Mutations in a helical minibinder against a Rhodospirillales response regulator

The site on this target, a two-component system response regulator from Rhodospirillales, mixes nonpolar side chains with charged groups and exposed loop backbone. A binder must cover the nonpolar surface while accommodating polar groups that would otherwise interact with water.

Target sequence: MAKTILVIEHNKLHLKLFNDILQANSFNTVLTSDERKAIELAKAHYPDLIIMGIRMPSLSDLDTTKLIKSEDDLKEIPIIAVTALTMKDDERNICDSGCDAYIKKPISVVPFIKTIQDFLR

Starting minibinder, 65 residues: PPSLLLRLFRSFRAVLREEIREVAERKAERGGSEEGRREDREDRRNVRENRALAAELGRAVRREQ

Here is the predicted structure of the unmutated complex.
Amino acid sequence: MAKTILVIEHNKLHLKLFNDILQANSFNTVLTSDERKAIELAKAHYPDLIIMGIRMPSLSDLDTTKLIKSEDDLKEIPIIAVTALTMKDDERNICDSGCDAYIKKPISVVPFIKTIQDFLR
Amino acid sequence: PPSLLLRLFRSFRAVLREEIREVAERKAERGGSEEGRREDREDRRNVRENRALAAELGRAVRREQ
């Protein structure tokens, strides 16, 4: 069965690209540009992995990650953070939110897919 | 309706153009520190790889058409 990936990304160009890459690699996708819908969508679909676009200094993106990890039925779902921000404090805050991996933009497509596949193995 | 490959190519190209602009902005805002130079090298490598992928996708789209 095809794995399902929930993608949360505010930039609609990047959201479309992530969707197209994932569909080209035979993943099912659930998409949102609004992080406030992340828990609702995760509970409606129980995805196998979550991609979270992080926009700093957006505390709501990090809070959403923490909320997902605090839910007993969602906390085991791997979360990969994707962001353009590279300051040391940003990386620490992303790690402290409970994200399982961090990918810096601009993404490299092959490593992006390999990271996802490693978590879904 | 456009094929999945054509959609991927178009969306990839649009994002790549945006990312090239953003990389240039980040470089202009960075100082000359070793950390900044390392980040610049990583950005350039990623853009170079993505440009090569865009060229491959474009060739694949032309073969489908």
């Amino acid at each position: 069965m095809a794995k399902t990936i929930l993608v949360i990304e505010h930039n609609k160009l990047h959201l479309k690209l992530f969707n197209d890459i994932l569909q080209a690699n035979s993943f099912n996708t659930v998409l949102t540009s609004d992080e406030r819908k992340a828990i609702e969508l995760a509970k409606a679909h129980y995805p196998d992995l979550i991609i979270m676009g992080i926009r700093m200094p957006s505390l709501s993106d990090l809070d959403t990650t923490k909320l997902i990890k605090s839910e007993d039925d969602l906390k085991e779902i791997p979360i990969i953070a994707v962001t353009a921000l590279t300051m040391k404090d940003d990386e620490r805050n992303i790690c402290d939110s409970g994200c399982d991996a961090y990918i810096k933009k601009p993404i490299s497509v092959v490593p992006f897919i390999k990271t996802i596949q490693d978590f879904l193995r | 309706p456009p094929s999945l490959l054509l959609r991927l190519f178009r969306s990839f190209r649009a994002v790549l153009r945006e990312e090239i602009r953003e990389v240039a902005e980040r470089k202009a805002e960075r100082g000359g520190s070793e950390e900044g130079r390392r980040e610049d090298r990583e950005d350039r490598r990623n853009v170079r790889e993505n440009r090569a992928l865009a060229a491959e996708l474009g060739r694949a789209v032309r073969r489908e058409q």

All structures and binding outcomes described here come from computation, and none has been measured experimentally. Each design is made from the template, the best design so far. Mutations are always in the binder, and target residues are identified as such.

1. With L8K and E18R, predicted binding is weaker. In the template, L8 rests against target D20 and I21, while E18 hydrogen-bonds to target N11 and H14. The variant has no reliable pose, so the cost could come from charging a nonpolar contact, reversing the charge at position 18, or both.

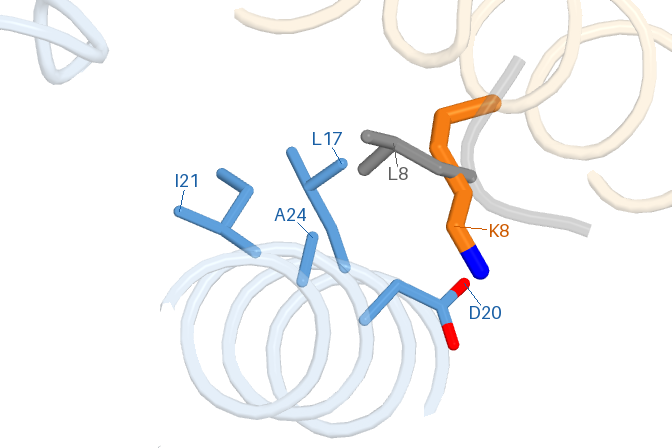
L8K near target L17, D20, I21 and A24, with the old side chain gray, the new one orange and target residues blue. In every panel, a dashed line is a polar contact in that particular model; the description keeps to bonds found in a majority of the models.

2. The design carrying L4H, R26F and V47R is far inferior by the score. Originally L4 lies against target Q23 and A24, R26 sits near the like charge of target K104, and V47 grazes target P106. Any relief of repulsion at position 26 is apparently outweighed, but the variant cannot be placed well enough to show how.

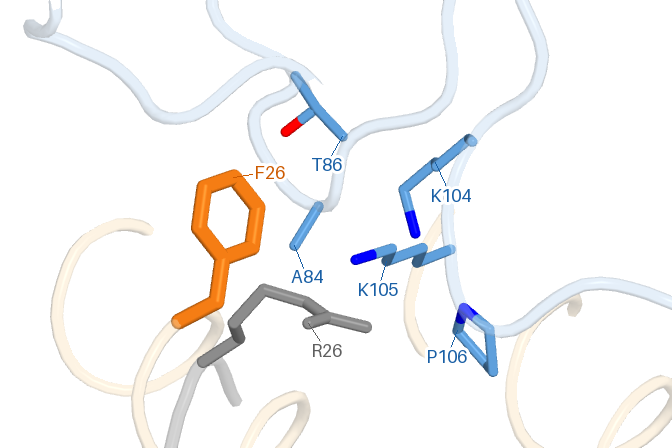
R26F, overlaid on the template's pose, near target A84, T86, K104, K105 and P106.

3. L8Y with D43E makes predicted binding much weaker. The pair alters both the leucine against target D20 and I21 and the salt bridge from D43 to target K104. Both replacements are larger and may fit poorly, although the modelled pose is too uncertain to confirm this.

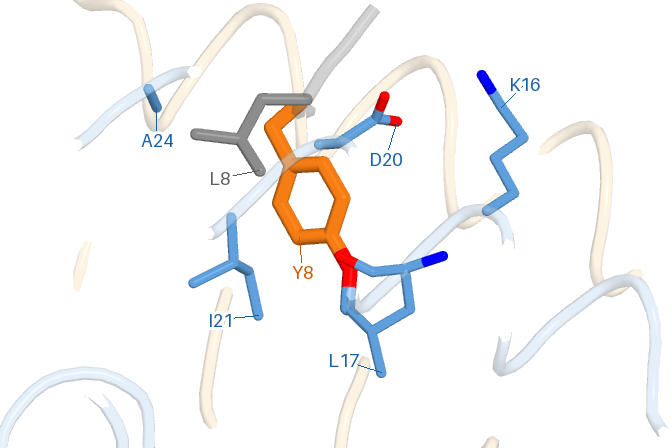
L8Y near target K16, L17, D20, I21 and A24.

4. Combining L4R, E19K and R30M gives much weaker predicted binding. In the template, L4 contacts target Q23 and A24, E19 lies on target P106, and R30 only brushes target T86. New positive charges may be unwelcome at these packing positions, but no dependable complex emerges.

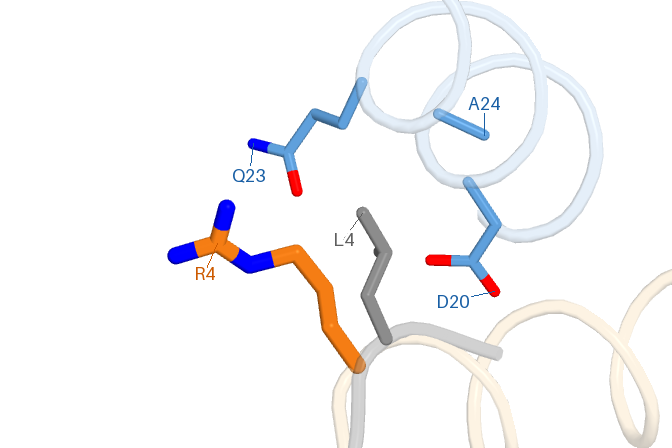
L4R, overlaid on the template's pose, near target D20, Q23 and A24.

5. L8R alone is inferior by the score. Arginine could in principle pair with target D20, yet the binder loses its well-defined placement. This isolated change suggests that leucine's nonpolar packing against target D20 and I21 is worth more than a potential salt bridge.

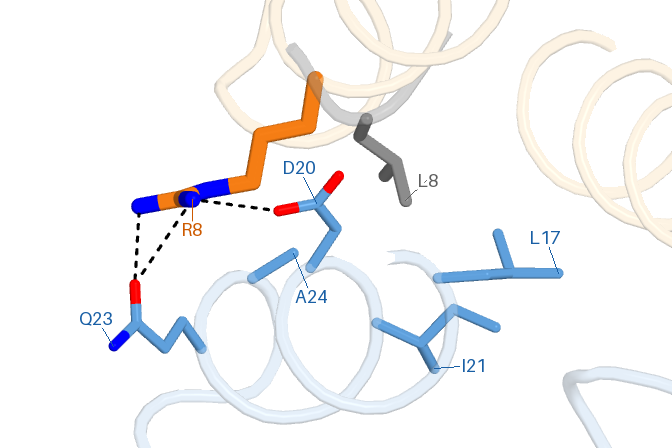
L8R near target L17, D20, I21, Q23 and A24.

6. Predicted binding is weaker with E19I and R30N. The mutations replace the glutamate on target P106 and a marginal contact with target T86. Isoleucine might seem a natural partner for proline, but without a trustworthy pose neither mutation can be singled out.

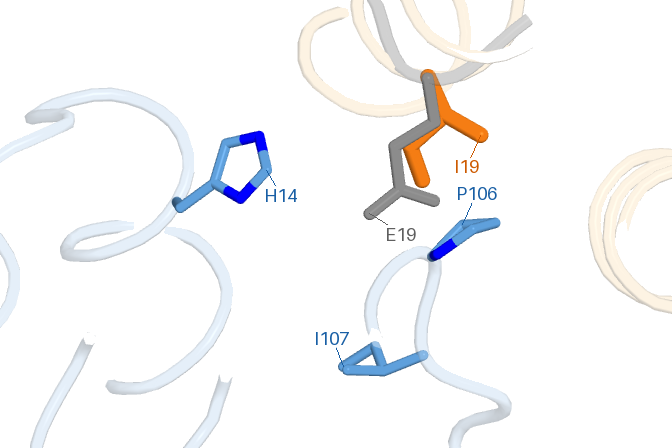
E19I near target H14, P106 and I107.

7. Together, F12L, D43P and N50V are far inferior by the score. In the template, F12 covers target L17 and V109, D43 pairs with target K104, and N50 hydrogen-bonds to the backbone of target I107. The new pose is uncertain, but proline and valine side chains cannot make those polar interactions, and proline may also distort the binder's second helix.

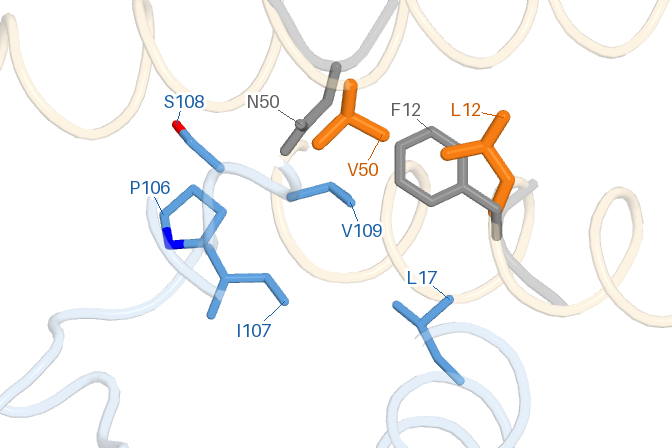
N50V and F12L, overlaid on the template's pose, near target L17, P106, I107, S108 and V109.

8. With R13L, E19Q and E39Q, predicted binding is much stronger, and this design becomes the template. Q19 stays on target P106 and adds a hydrogen bond to the backbone of target I107, plausibly because an amide can donate hydrogen bonds where a carboxylate cannot. Q39 gives up the hydrogen bond to target T86, and position 13 has no persistent contact before or after. Elsewhere, E18 loses its bond to target N11 but settles against target H14, while D43 and N46 gain packing on target P106 and S108, respectively. Q19 offers the most direct explanation, though its contribution is not isolated.

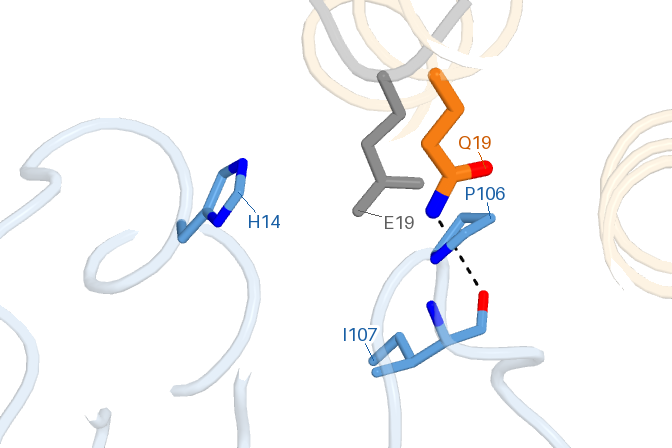
E19Q near target H14, P106 and I107.

9. F12I is superior by the score and is carried forward. Isoleucine touches target L17 and V109 just as phenylalanine does, while E18 loses its packing on target H14. A smaller aliphatic side chain may fit this patch more comfortably, although the contacts show no clear gain.

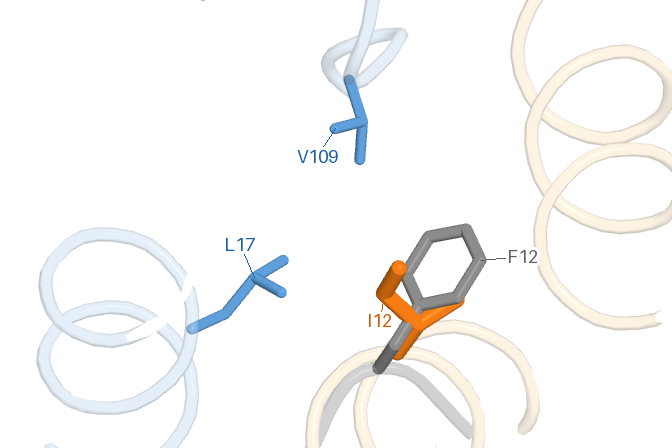
F12I near target L17 and V109.

10. R7T, L8Y and E42W leave predicted binding much weaker. In the template, R7 hydrogen-bonds to target Q23, L8 sits on target D20 and I21, and E42 skims target K104. No reliable pose results. Tyrosine at position 8 is shared with design 3 and may be too bulky, but it has companions both times.

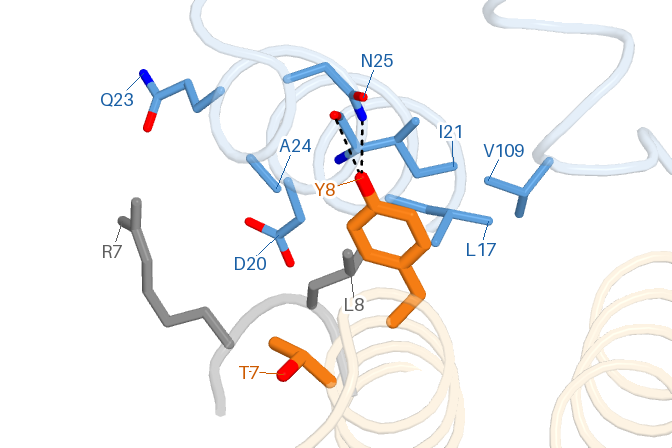
L8Y and R7T near target L17, D20, I21, Q23 and A24.

11. The combination of L8F, S11P and E35D is far inferior by the score. Template S11 touches target L17 and hydrogen-bonds to target D20, whereas E35 has no regular partner. Proline removes the hydroxyl and may bend the first helix, and phenylalanine may crowd target D20 and I21. The variant's placement is too uncertain to distinguish these effects.

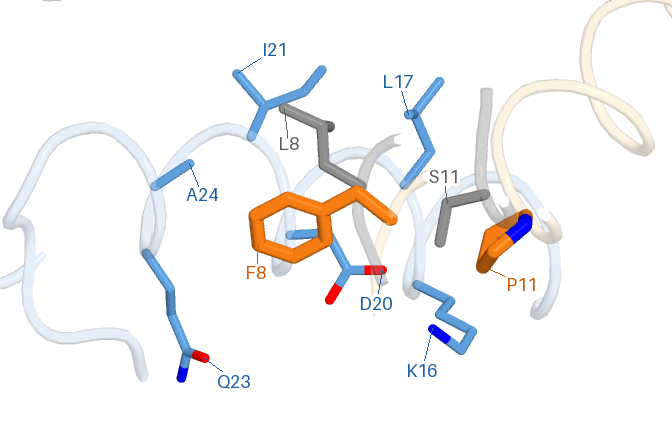
L8F and S11P, overlaid on the template's pose, near target K16, L17, D20 and I21.

12. F9H and E29A leave predicted binding about the same, and the template is retained. Neither position engages the target consistently. The contact of I12 with target V109 and the bond from Q19 to target I107 both disappear, which cautions against treating either as indispensable.

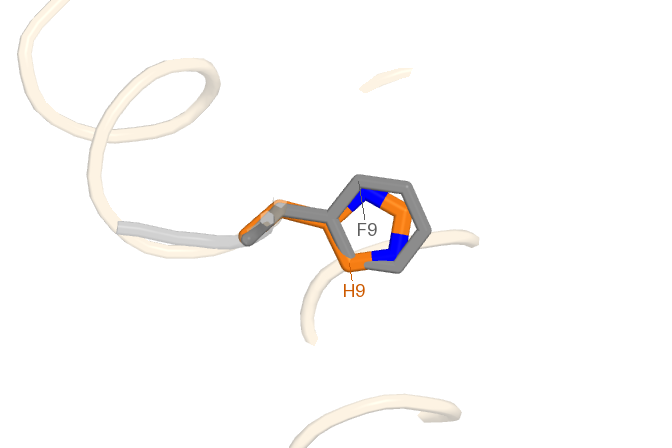
F9H, with no target residue close enough to be drawn.

13. A55R is essentially level by the score and is not adopted. Neither alanine nor arginine makes a lasting target contact here, which probably explains the tolerance for added size and charge.

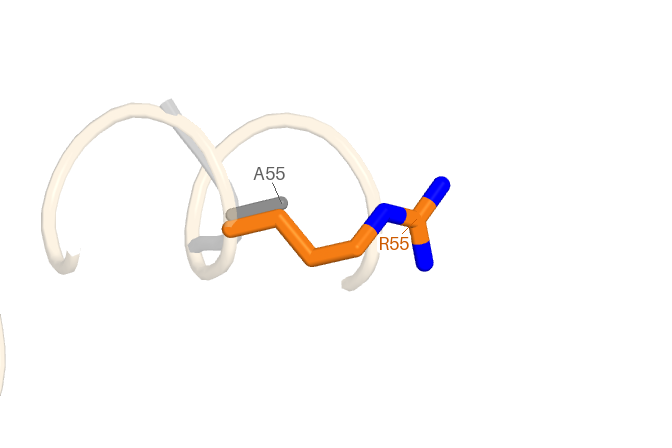
A55R, with no target residue within drawing range.

14. Predicted binding is much weaker with Q19G, R26I and E42V. Glycine loses both the packing on target P106 and the bond to target I107. I26 meets target A84 and avoids repulsion from target K104, but forfeits a hydrogen bond to the backbone of target K105. E18 also loses its bond to target H14. V42 and Q39 now lean on target K104, and V47 on target P106, yet this added packing apparently cannot offset the losses or glycine's low helix propensity.

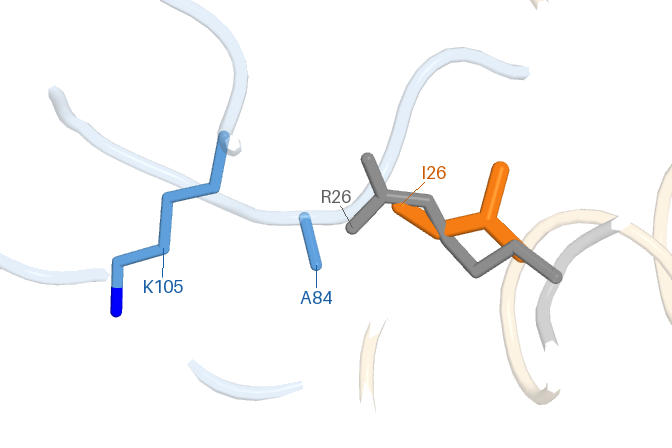
R26I near target A84 and K105, with the old binder overlaid on the new pose.

15. V23T with E49K is far inferior by the score. T23 loses valine's light contact with target P106, and K49 only brushes target S108, to which glutamate is hydrogen-bonded in the template. The lost bond may matter, as may extra positive charge facing a lysine-bearing stretch of the target.

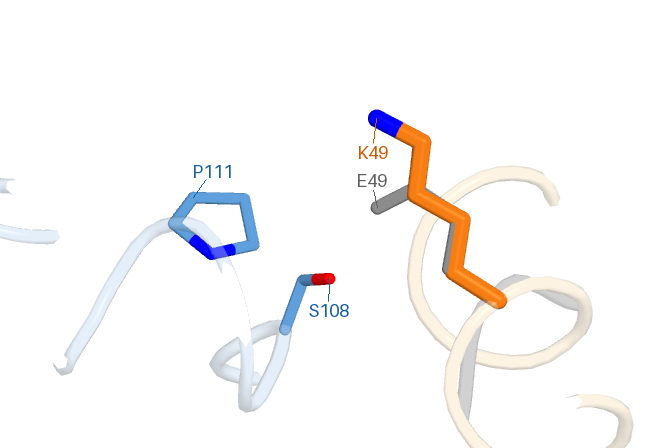
E49K near target S108 and P111.

16. Q19N, R30Y and E42D give much weaker predicted binding. N19 still touches target P106 but makes no bond to target I107, perhaps because it is shorter. Y30 lacks the arginine's proximity to target K104, D42 remains marginal there, and I12 loses target V109. Similar losses are tolerated in design 12, so the contacts do not fully explain this drop.

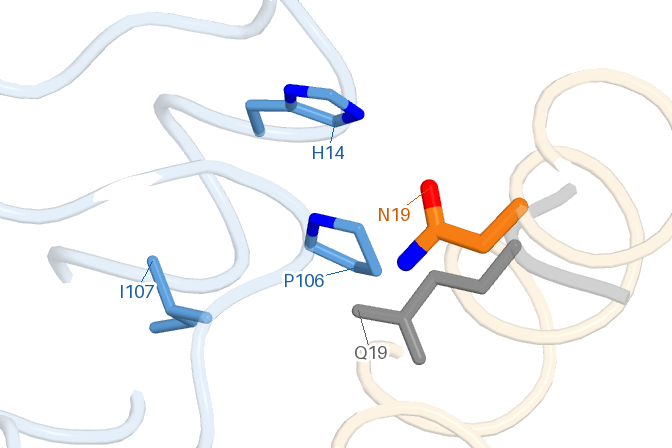
Q19N near target H14, P106 and I107.

17. With I12L and E34R, predicted binding is stronger, and both mutations enter the template. L12 keeps target L17 but loses target V109, while position 34 has no stable contact in either form. The contacts do not account for the gain; more favorable helix formation or a change in overall charge could contribute.

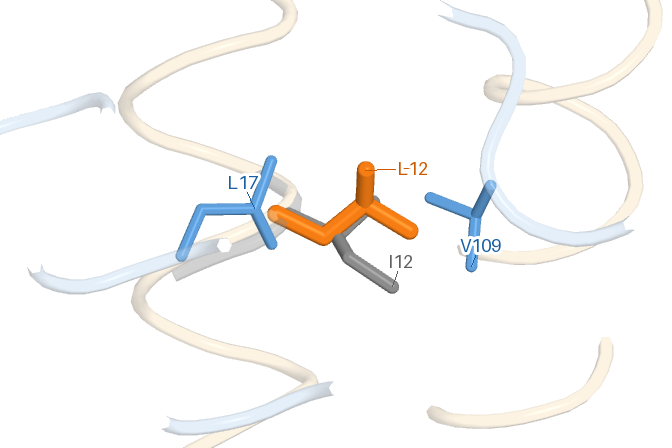
I12L near target L17 and V109.

18. R7K leaves predicted binding roughly unchanged, so the template stands. R7 forms a salt bridge with target D20 and a hydrogen bond to target Q23, whereas lysine scarcely reaches target D20. These interactions seem to add little, perhaps because water competes for them.

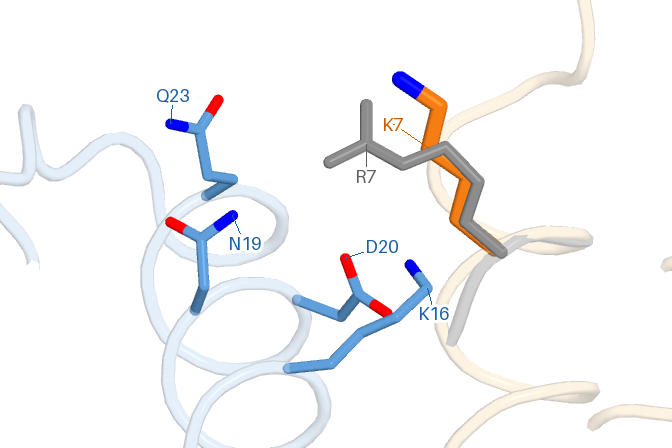
R7K near target K16, N19, D20 and Q23.

19. V15L with R26K is inferior by the score. V15 nestles among target L13, H14 and L17, but leucine retains only the last of these. L12 loses target L17, E18 its bond to target H14, and D43 its salt bridge to target K104. In exchange, K26 bonds to the backbone of target K105, E42 pairs with target K104, and L4 and S11 gain packing on target A24 and D20, respectively. The larger residue at position 15 may shift the interface, although R26K could also contribute.

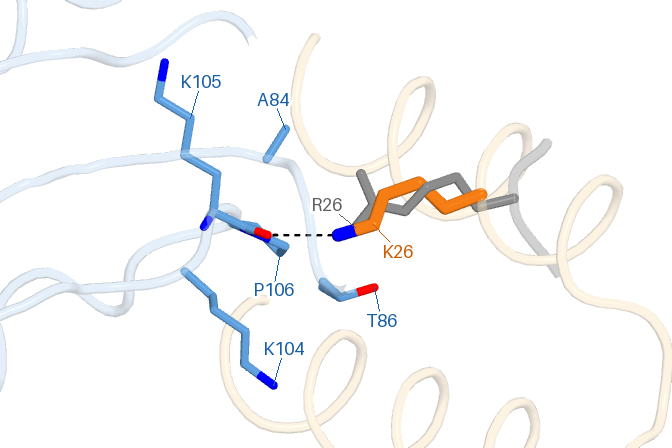
R26K near target A84, T86, K104, K105 and P106.

Design 17 is the best overall. It carries F12L, R13L, E19Q, E34R and E39Q relative to the start, with much stronger predicted binding and a confidently modelled interface.

Final sequence: PPSLLLRLFRSLLAVLREQIREVAERKAERGGSREGRRQDREDRRNVRENRALAAELGRAVRREQ

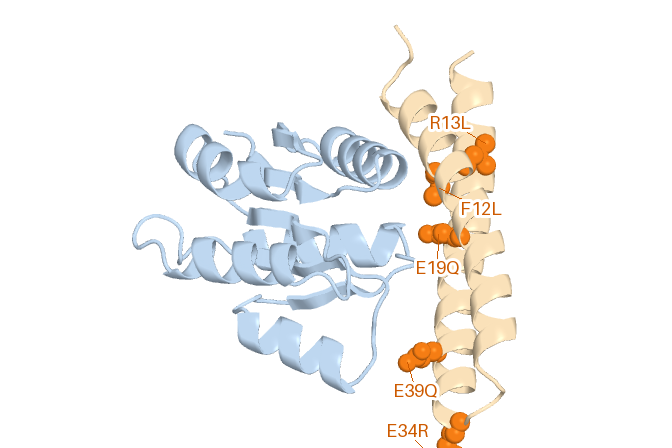
The final complex, with the target pale blue, the binder pale orange and side chains that differ from the start as orange spheres.

On the binder's first helix, the predictions favor compact aliphatic side chains: L8 against target D20 and I21, leucine or isoleucine at position 12 against target L17, and V15 among target L13, H14 and L17. Beside them, S11 and E18 supply hydrogen bonds to target D20 and H14, respectively.

Along the target's loop, the favored design uses polar side chains with suitable reach. Q19 covers target P106 and bonds to the backbone of target I107, N46 and N50 also engage the loop backbone, and E49 bonds to target S108. Flanking these, D43 pairs with target K104 and L53 covers target V109.

The predictions disfavor positive or aromatic residues at position 8, proline within either helix, shortened side chains at position 19, and charge reversal at position 49. Apart from L8R, these warnings rest on combined mutations and are correspondingly less certain.